Mutations in a minibinder designed against a DUF4440 domain-containing protein

The target was a DUF4440 domain-containing protein from Xanthomonadales.

Target sequence: MSLIILERITVMNLSKQQGEIERLENEFWKSIMDGAPEVATAMLTEPAVMVSGHGANKFDHAAYTRMAKDGRYKLTAYEISGMDVVFPRDDVAVASYHVNQKFEQNGKPIEMEVYDTSTWVKLDDRWRCVMHTESAAAPGH

Starting binder sequence: SLEARRRALAKMTPDEILARVQQGPGGLFSEDDPEVVERRLRALGATPELRAEVMRLFERYKREYDAARQ

Predicted structure:
Amino acid sequence: MSLIILERITVMNLSKQQGEIERLENEFWKSIMDGAPEVATAMLTEPAVMVSGHGANKFDHAAYTRMAKDGRYKLTAYEISGMDVVFPRDDVAVASYHVNQKFEQNGKPIEMEVYDTSTWVKLDDRWRCVMHTESAAAPGH
Amino acid sequence: SLEARRRALAKMTPDEILARVQQGPGGLFSEDDPEVVERRLRALGATPELRAEVMRLFERYKREYDAARQ
């Protein structure tokens, strides 16, 4: 097999893996909007970690499901943009992206722009998210 | 700086401020503990007057939510 063919196969595999991570990120966000936490927990390690400016939280799937069922938050729309995925290893992916999200908090419509990351590991031939981070846009517009 | 944070808060409605401090883990879902919400308002640099206003909203919405779940 020529070096050119091996290089093309490598590029196709990386592009295919990036597309898979992008699909999983969208499925995760859609599961929040759909109120289907079982879809999300199927894509999470146990435990997993969420981090924001309010702190770090290590949680199991039962805790995630309880948080997802709180009716005072309801995601109504999201727009992911600027996604980039790096693969430091074949079995590790780190996604970063911008989200413009619309949600109802306490029945009031809120719009919020954030920058998020997710760290995925491939376990038993399946990608699972181990860490998600979210950073609010800097104040002082 | 505290001044920069307060300028950012002045551009937000009380409902927007509440939504920000009521974010759950990872910035998603909802935080329900009033002590946590009050602490986050202090960390944002909210004045005592603004904190009282936002906490009144939080408590009103919690009562409405709890009543609706009867």

All structures and outcomes described here were predicted computationally, and none was measured.

Arg20→Ile changed a residue in the binder's second helix whose backbone hydrogen-bonded to target His54. The mutant ranked far worse than the starting design. The backbone bond survived, although binder Arg40 lost its own hydrogen bond to His54 and binder Phe29 left target Tyr73. The local contacts did not explain so large a loss.

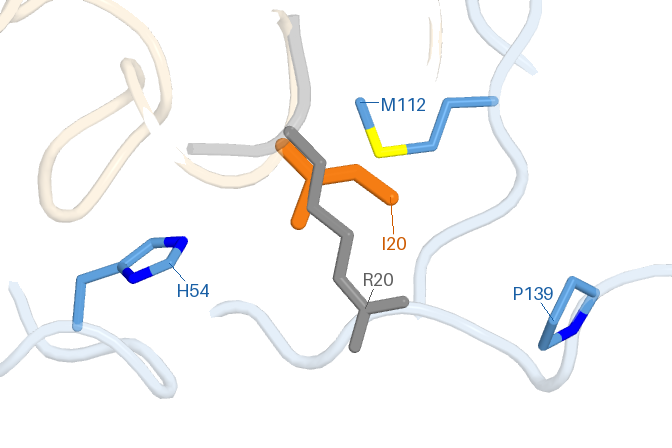
Arg20→Ile near target His54, Met112 and Pro139, with the old side chain gray, the new one orange and target residues blue. Dashes in these pictures mark polar contacts in a single prediction; the text counts only contacts that most of the models share.

Tyr61→Met replaced a fourth-helix ring that lay against target Asn106 and Lys108. The predicted loss was large, and the binder could no longer be placed reliably. A flexible methionine may have been a poor substitute for the broad, rigid ring.

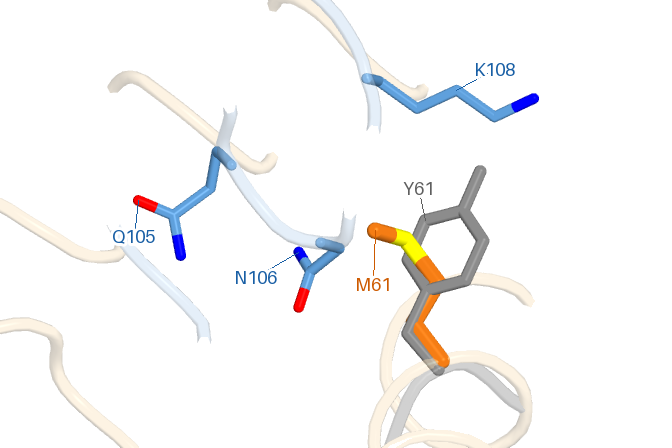
Tyr61→Met, overlaid on the earlier pose, with target Gln105, Asn106 and Lys108.

Lys62→Asp reversed a fourth-helix charge that only grazed target Arg72. The ranking was essentially unchanged, and the starting design remained the current lead. Asp62 formed a salt bridge with Arg72, perhaps offset by binder Phe29 losing contact with target Tyr64 and Ala68.

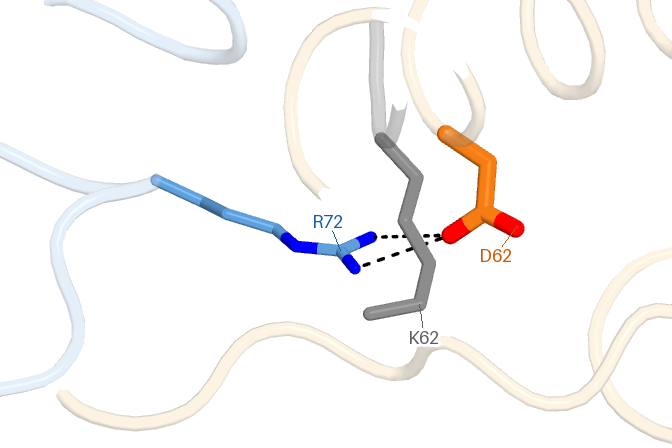
Lys62→Asp beside target Arg72.

Phe29→Ile + Tyr65→Gln removed two binder rings: Phe29, in the loop, rested on target Tyr64, Met67, Ala68 and Tyr73, and Tyr65, in the fourth helix, on target Gly71 and Arg72. The mutant underperformed in silico. Ile29 reached only Met67, while Gln65 hydrogen-bonded to Arg72. Reduced nonpolar packing was a plausible cause, though the two effects could not be separated.

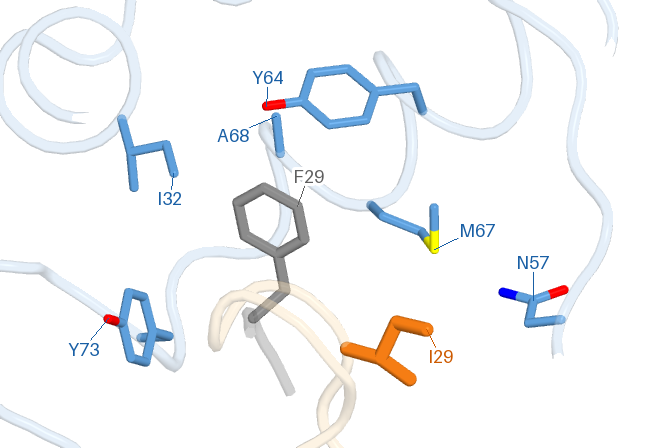
Phe29→Ile with target Ile32, Asn57, Tyr64, Met67, Ala68 and Tyr73.

Phe29→Pro changed the same loop residue alone, removing the ring from target Tyr64, Met67, Ala68 and Tyr73. The modelled interaction got weaker. The binder shifted, leaving Pro29 against target Tyr73 and Gln105. Proline probably covered too little of this hydrophobic patch and may also have constrained the loop.

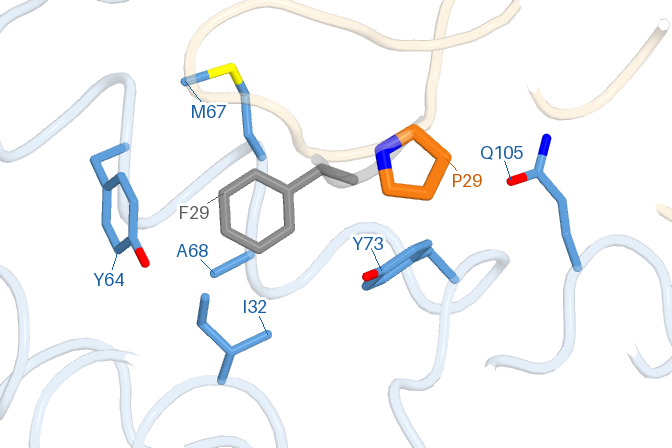
Phe29→Pro with target Ile32, Tyr64, Met67, Ala68, Tyr73 and Gln105.

Asp33→Asn + Ala43→Arg altered a loop residue and a third-helix residue, neither in stable contact with the target. The pair gave a predicted gain and became the current lead. Both new residues also stayed off the target, but binder Glu16, Gln22 and Leu28 gained contacts with target Ile110, Gln105 and Tyr64, respectively, while binder Phe29 left Tyr64 and Ala68. The effect was presumably indirect and could not be assigned to either mutation.

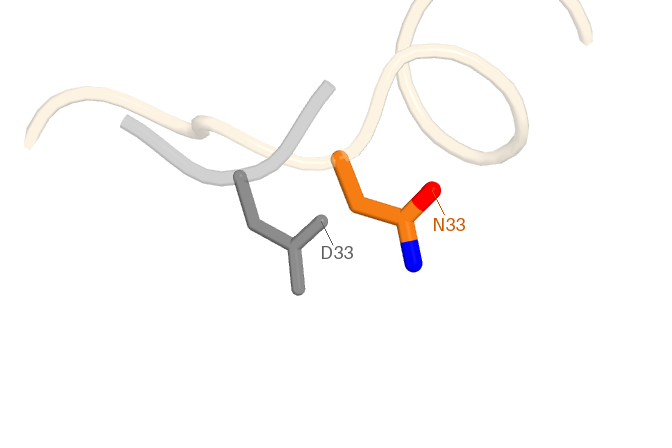
Asp33→Asn, with no target residue near enough to be drawn.

Gln22→Ser shortened a second-helix side chain that hydrogen-bonded to target Gln105 and Asn106. This mutant ranked far below the current lead and had no dependable binding position. Serine was probably too short to reach those amides.

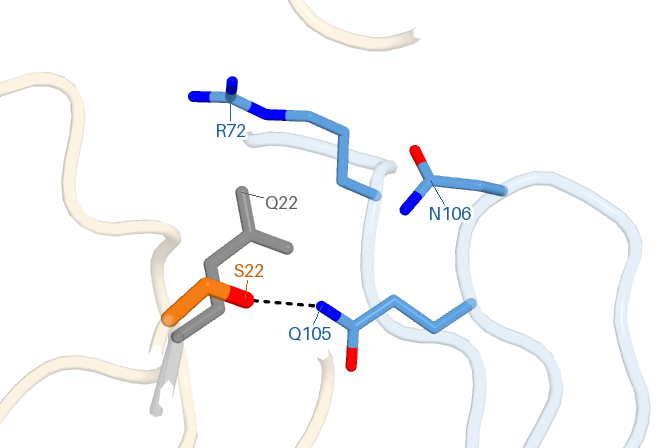
Gln22→Ser with target Arg72, Gln105 and Asn106.

Ala19→Trp + Leu28→Ile changed a second-helix residue nestled against target Phe103, Gln105 and Ile110, and a loop residue touching target Ile32 and Tyr64. A large predicted loss followed, with the binder's placement uncertain. Tryptophan may not have fitted the space that held a methyl group, but the branching of Ile28 could also have contributed.

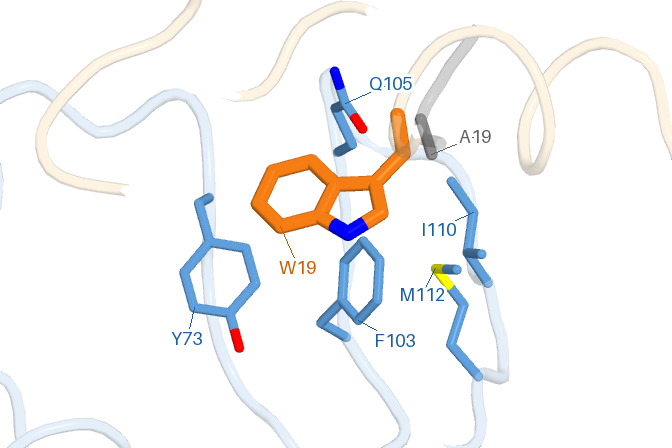
Ala19→Trp with target Tyr73, Phe103, Gln105, Ile110 and Met112.

Gly27→Val added a side chain where the binder's loop brushed target Tyr73. The modelled interaction got much weaker. Val27 made no lasting contact, and binder Ser30 lost its backbone hydrogen bond to target Arg72. The loop may have needed a conformation accessible to glycine but unfavorable for valine.

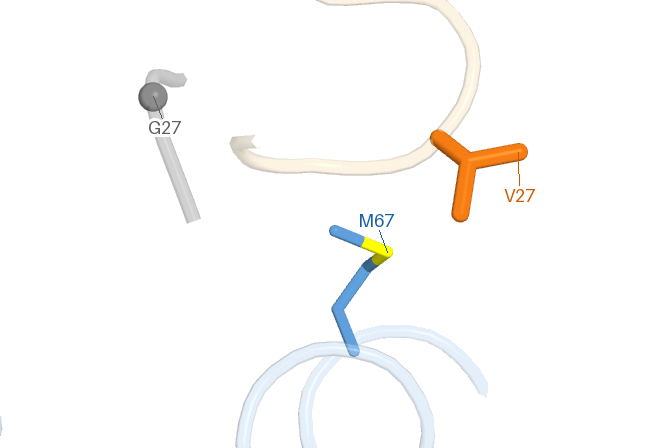
Gly27→Val near target Met67, with the old binder overlaid on the new pose.

Ala8→Glu placed a charge in the first helix, where alanine touched target Pro139. The mutant ranked about level with the current lead and was not kept. Glu8 made the same contact, suggesting that this site had room for a longer, polar residue.

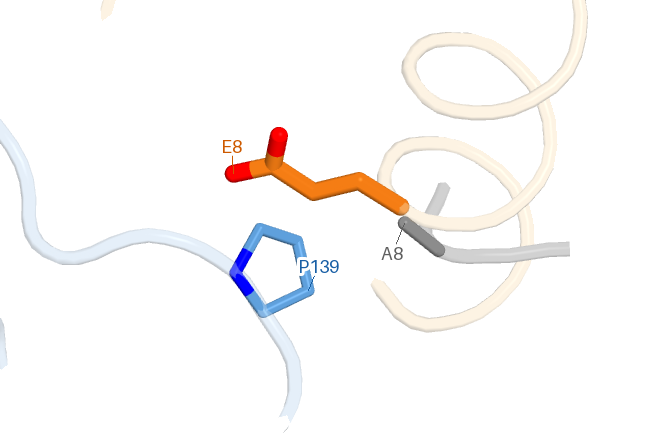
Ala8→Glu beside target Pro139.

Ser30→Tyr + Glu53→Ala combined a loop and a fourth-helix mutation. Ser30 hydrogen-bonded to target Gln105 and, through its backbone, to target Arg72, whereas Glu53 had no consistent target contact. The mutant ranked worse. Tyr30 lay against Arg72 and Gln105 and hydrogen-bonded to target Asn106, but the backbone bond was gone and binder Ala19 left Gln105. Either mutation could have been responsible.

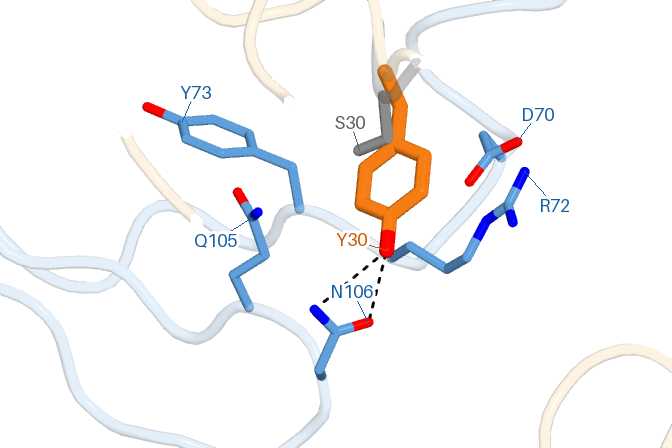
Ser30→Tyr with target Asp70, Arg72, Tyr73, Gln105 and Asn106.

Tyr65→Met replaced the fourth-helix ring that lay on target Arg72 and hydrogen-bonded to the backbone of target Asp70. The result was a predicted loss. Met65 still touched Arg72 but lacked the hydrogen bond. Since glutamine here had also accompanied a loss, an aromatic face may have suited the arginine better than a flexible chain.

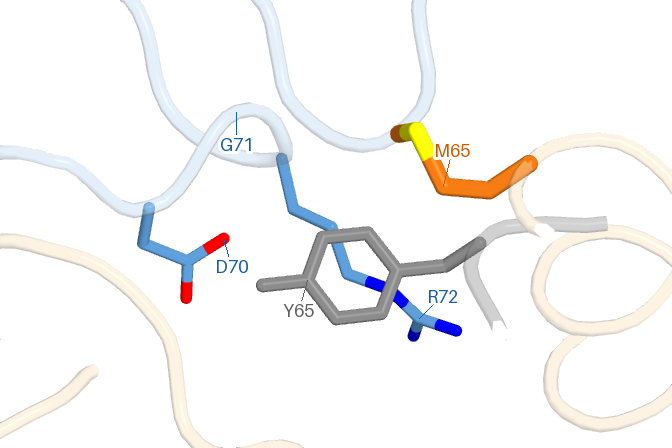
Tyr65→Met with target Asp70, Gly71 and Arg72.

Gln22→Asn + Arg40→Leu altered the binder's hydrogen-bond partner for target Gln105 and Asn106, along with a third-helix residue resting on target His54. The mutant underperformed badly in silico and could not be positioned with confidence. As with serine, shortening residue 22 may have broken its polar contacts, although Leu40 could have shared the blame.

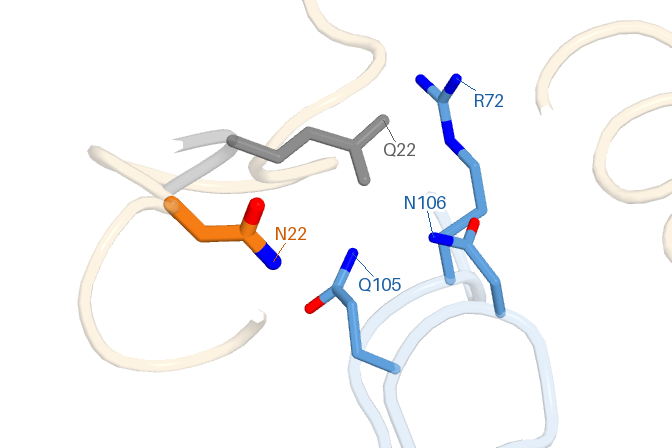
Gln22→Asn, overlaid on the earlier pose, with target Arg72, Gln105 and Asn106.

Arg40→Tyr put a ring in place of the arginine lying on target His54. The modelled interaction weakened. Tyr40 kept that packing and added a hydrogen bond to the His54 backbone, while binder Ser30 lost its backbone bond to target Arg72. The local contacts gave no clear reason for the decline.

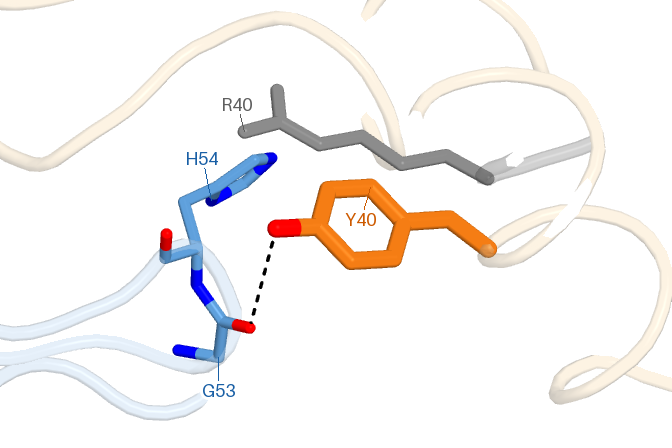
Arg40→Tyr with target Gly53 and His54.

Gly26→Leu added a side chain where the loop made only glancing contact with target Met50 and Glu134. The mutant outperformed the current lead in silico and replaced it. Leu26 packed against Met50, on a target strand, probably burying nonpolar surface that glycine had left uncovered.

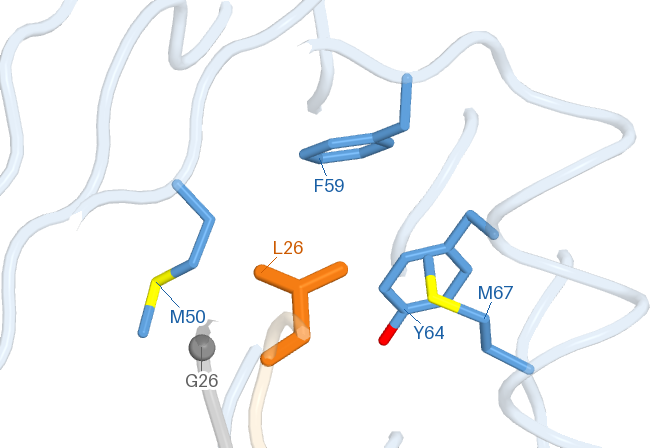
Gly26→Leu with target Met50, Phe59, Tyr64 and Met67.

Ser30→Tyr was then made alone, in a lead whose serine only skimmed target Arg72 and Gln105. The modelled interaction got stronger, and this mutant became the current lead. Tyr30 lay against Arg72, a pairing that can offer cation–π attraction, and the backbone of binder Leu26 gained a hydrogen bond to target Glu134. The earlier loss with Tyr30 may have reflected Glu53→Ala, or a loop without Leu26 in which serine still had hydrogen bonds to lose.

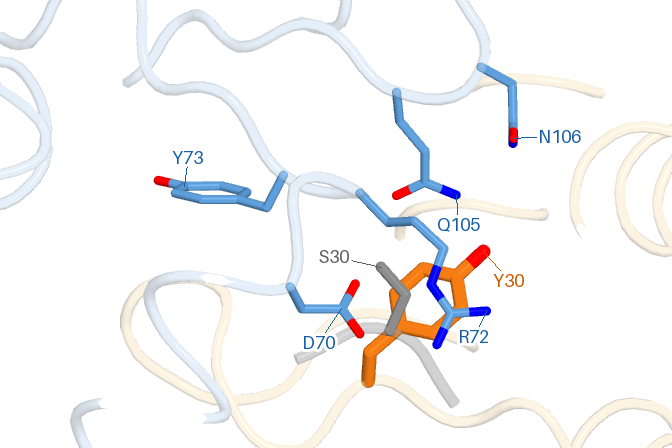
Ser30→Tyr with target Asp70, Arg72, Tyr73, Gln105 and Asn106.

Asp32→Pro removed a loop carboxylate that formed a salt bridge with target Arg72. The mutant ranked far worse, with no reliable placement on the target. Loss of the charge pair, distortion of the loop by proline, or both could have accounted for this.

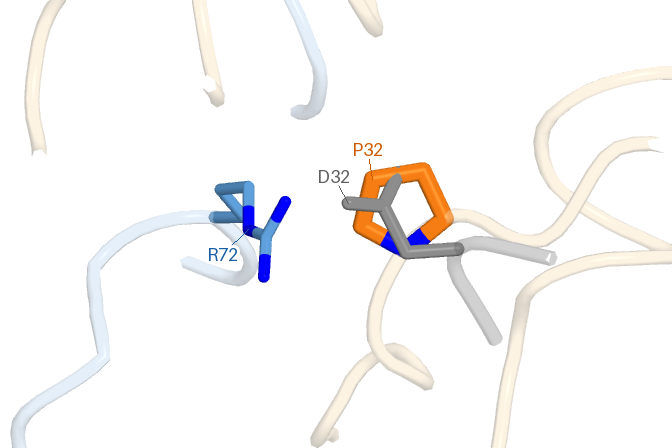
Asp32→Pro, overlaid on the earlier pose, beside target Arg72.

Phe29→Met + Arg40→Ser changed the loop ring, by now against target Met50, Asn57, Phe59 and Met67, and the arginine on target His54. The predicted loss was large. Met29 no longer reached Phe59, Ser40 scarcely met His54, and binder Arg20 lost its backbone bond to His54. Packing appeared to thin at both sites, so neither mutation could be singled out.

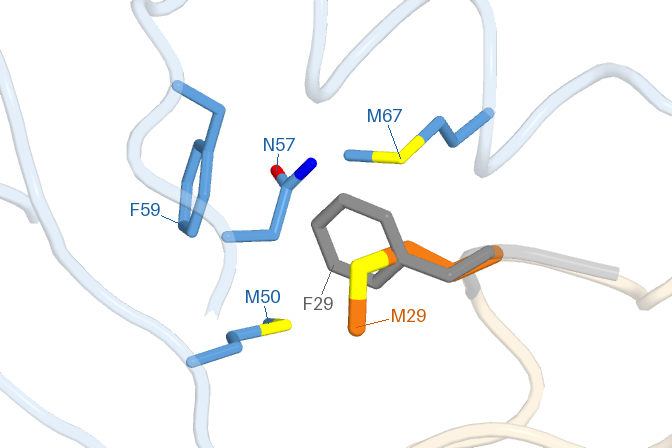
Phe29→Met with target Met50, Asn57, Phe59 and Met67.

The best design overall carried Gly26→Leu + Ser30→Tyr + Asp33→Asn + Ala43→Arg. It ranked far better than the starting design, and its interface was predicted with confidence.

Final binder sequence: SLEARRRALAKMTPDEILARVQQGPLGLFYEDNPEVVERRLRRLGATPELRAEVMRLFERYKREYDAARQ

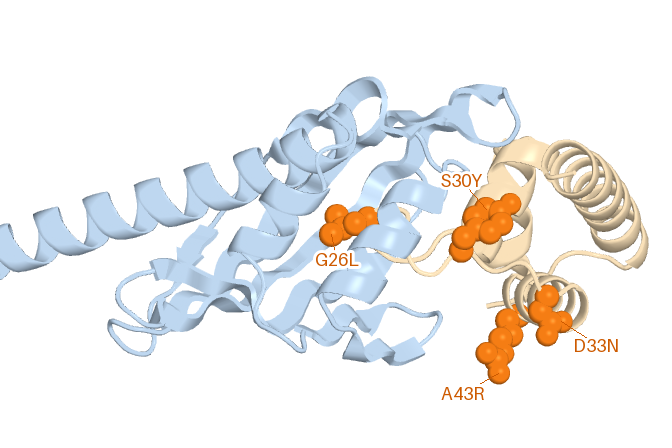
The final complex, with the target pale blue, the binder pale orange and side chains that differ from the start shown as orange spheres.

Overall, the predictions favored a binder loop that presented large nonpolar side chains to the target's hydrophobic surface. In the final model, binder Leu26 contacted target Phe28, Trp29, Ile32, Met50 and His132, while binder Pro25, Leu28 and Phe29 also converged on Met50, with the latter two reaching target Met67. Every mutant lacking the ring at binder position 29 ranked worse, and position 27 favored glycine over valine.

Around this core, the predictions favored aromatic residues at binder positions 30 and 65 and an acid at 32, all facing target Arg72, and tyrosine at 61 against target Asn106. They also supported a full-length glutamine at 22 for target Gln105, arginines at 20 and 40 near target His54 and, more tentatively, a small residue at 19 against target Phe103 and Ile110. Binder positions 8 and 62 tolerated acids without benefit. The changes to avoid, by these predictions, were shortening residue 22, trading interface rings for flexible chains and introducing proline at 29 or 32. An added hydrogen bond or salt bridge did not by itself ensure a predicted gain.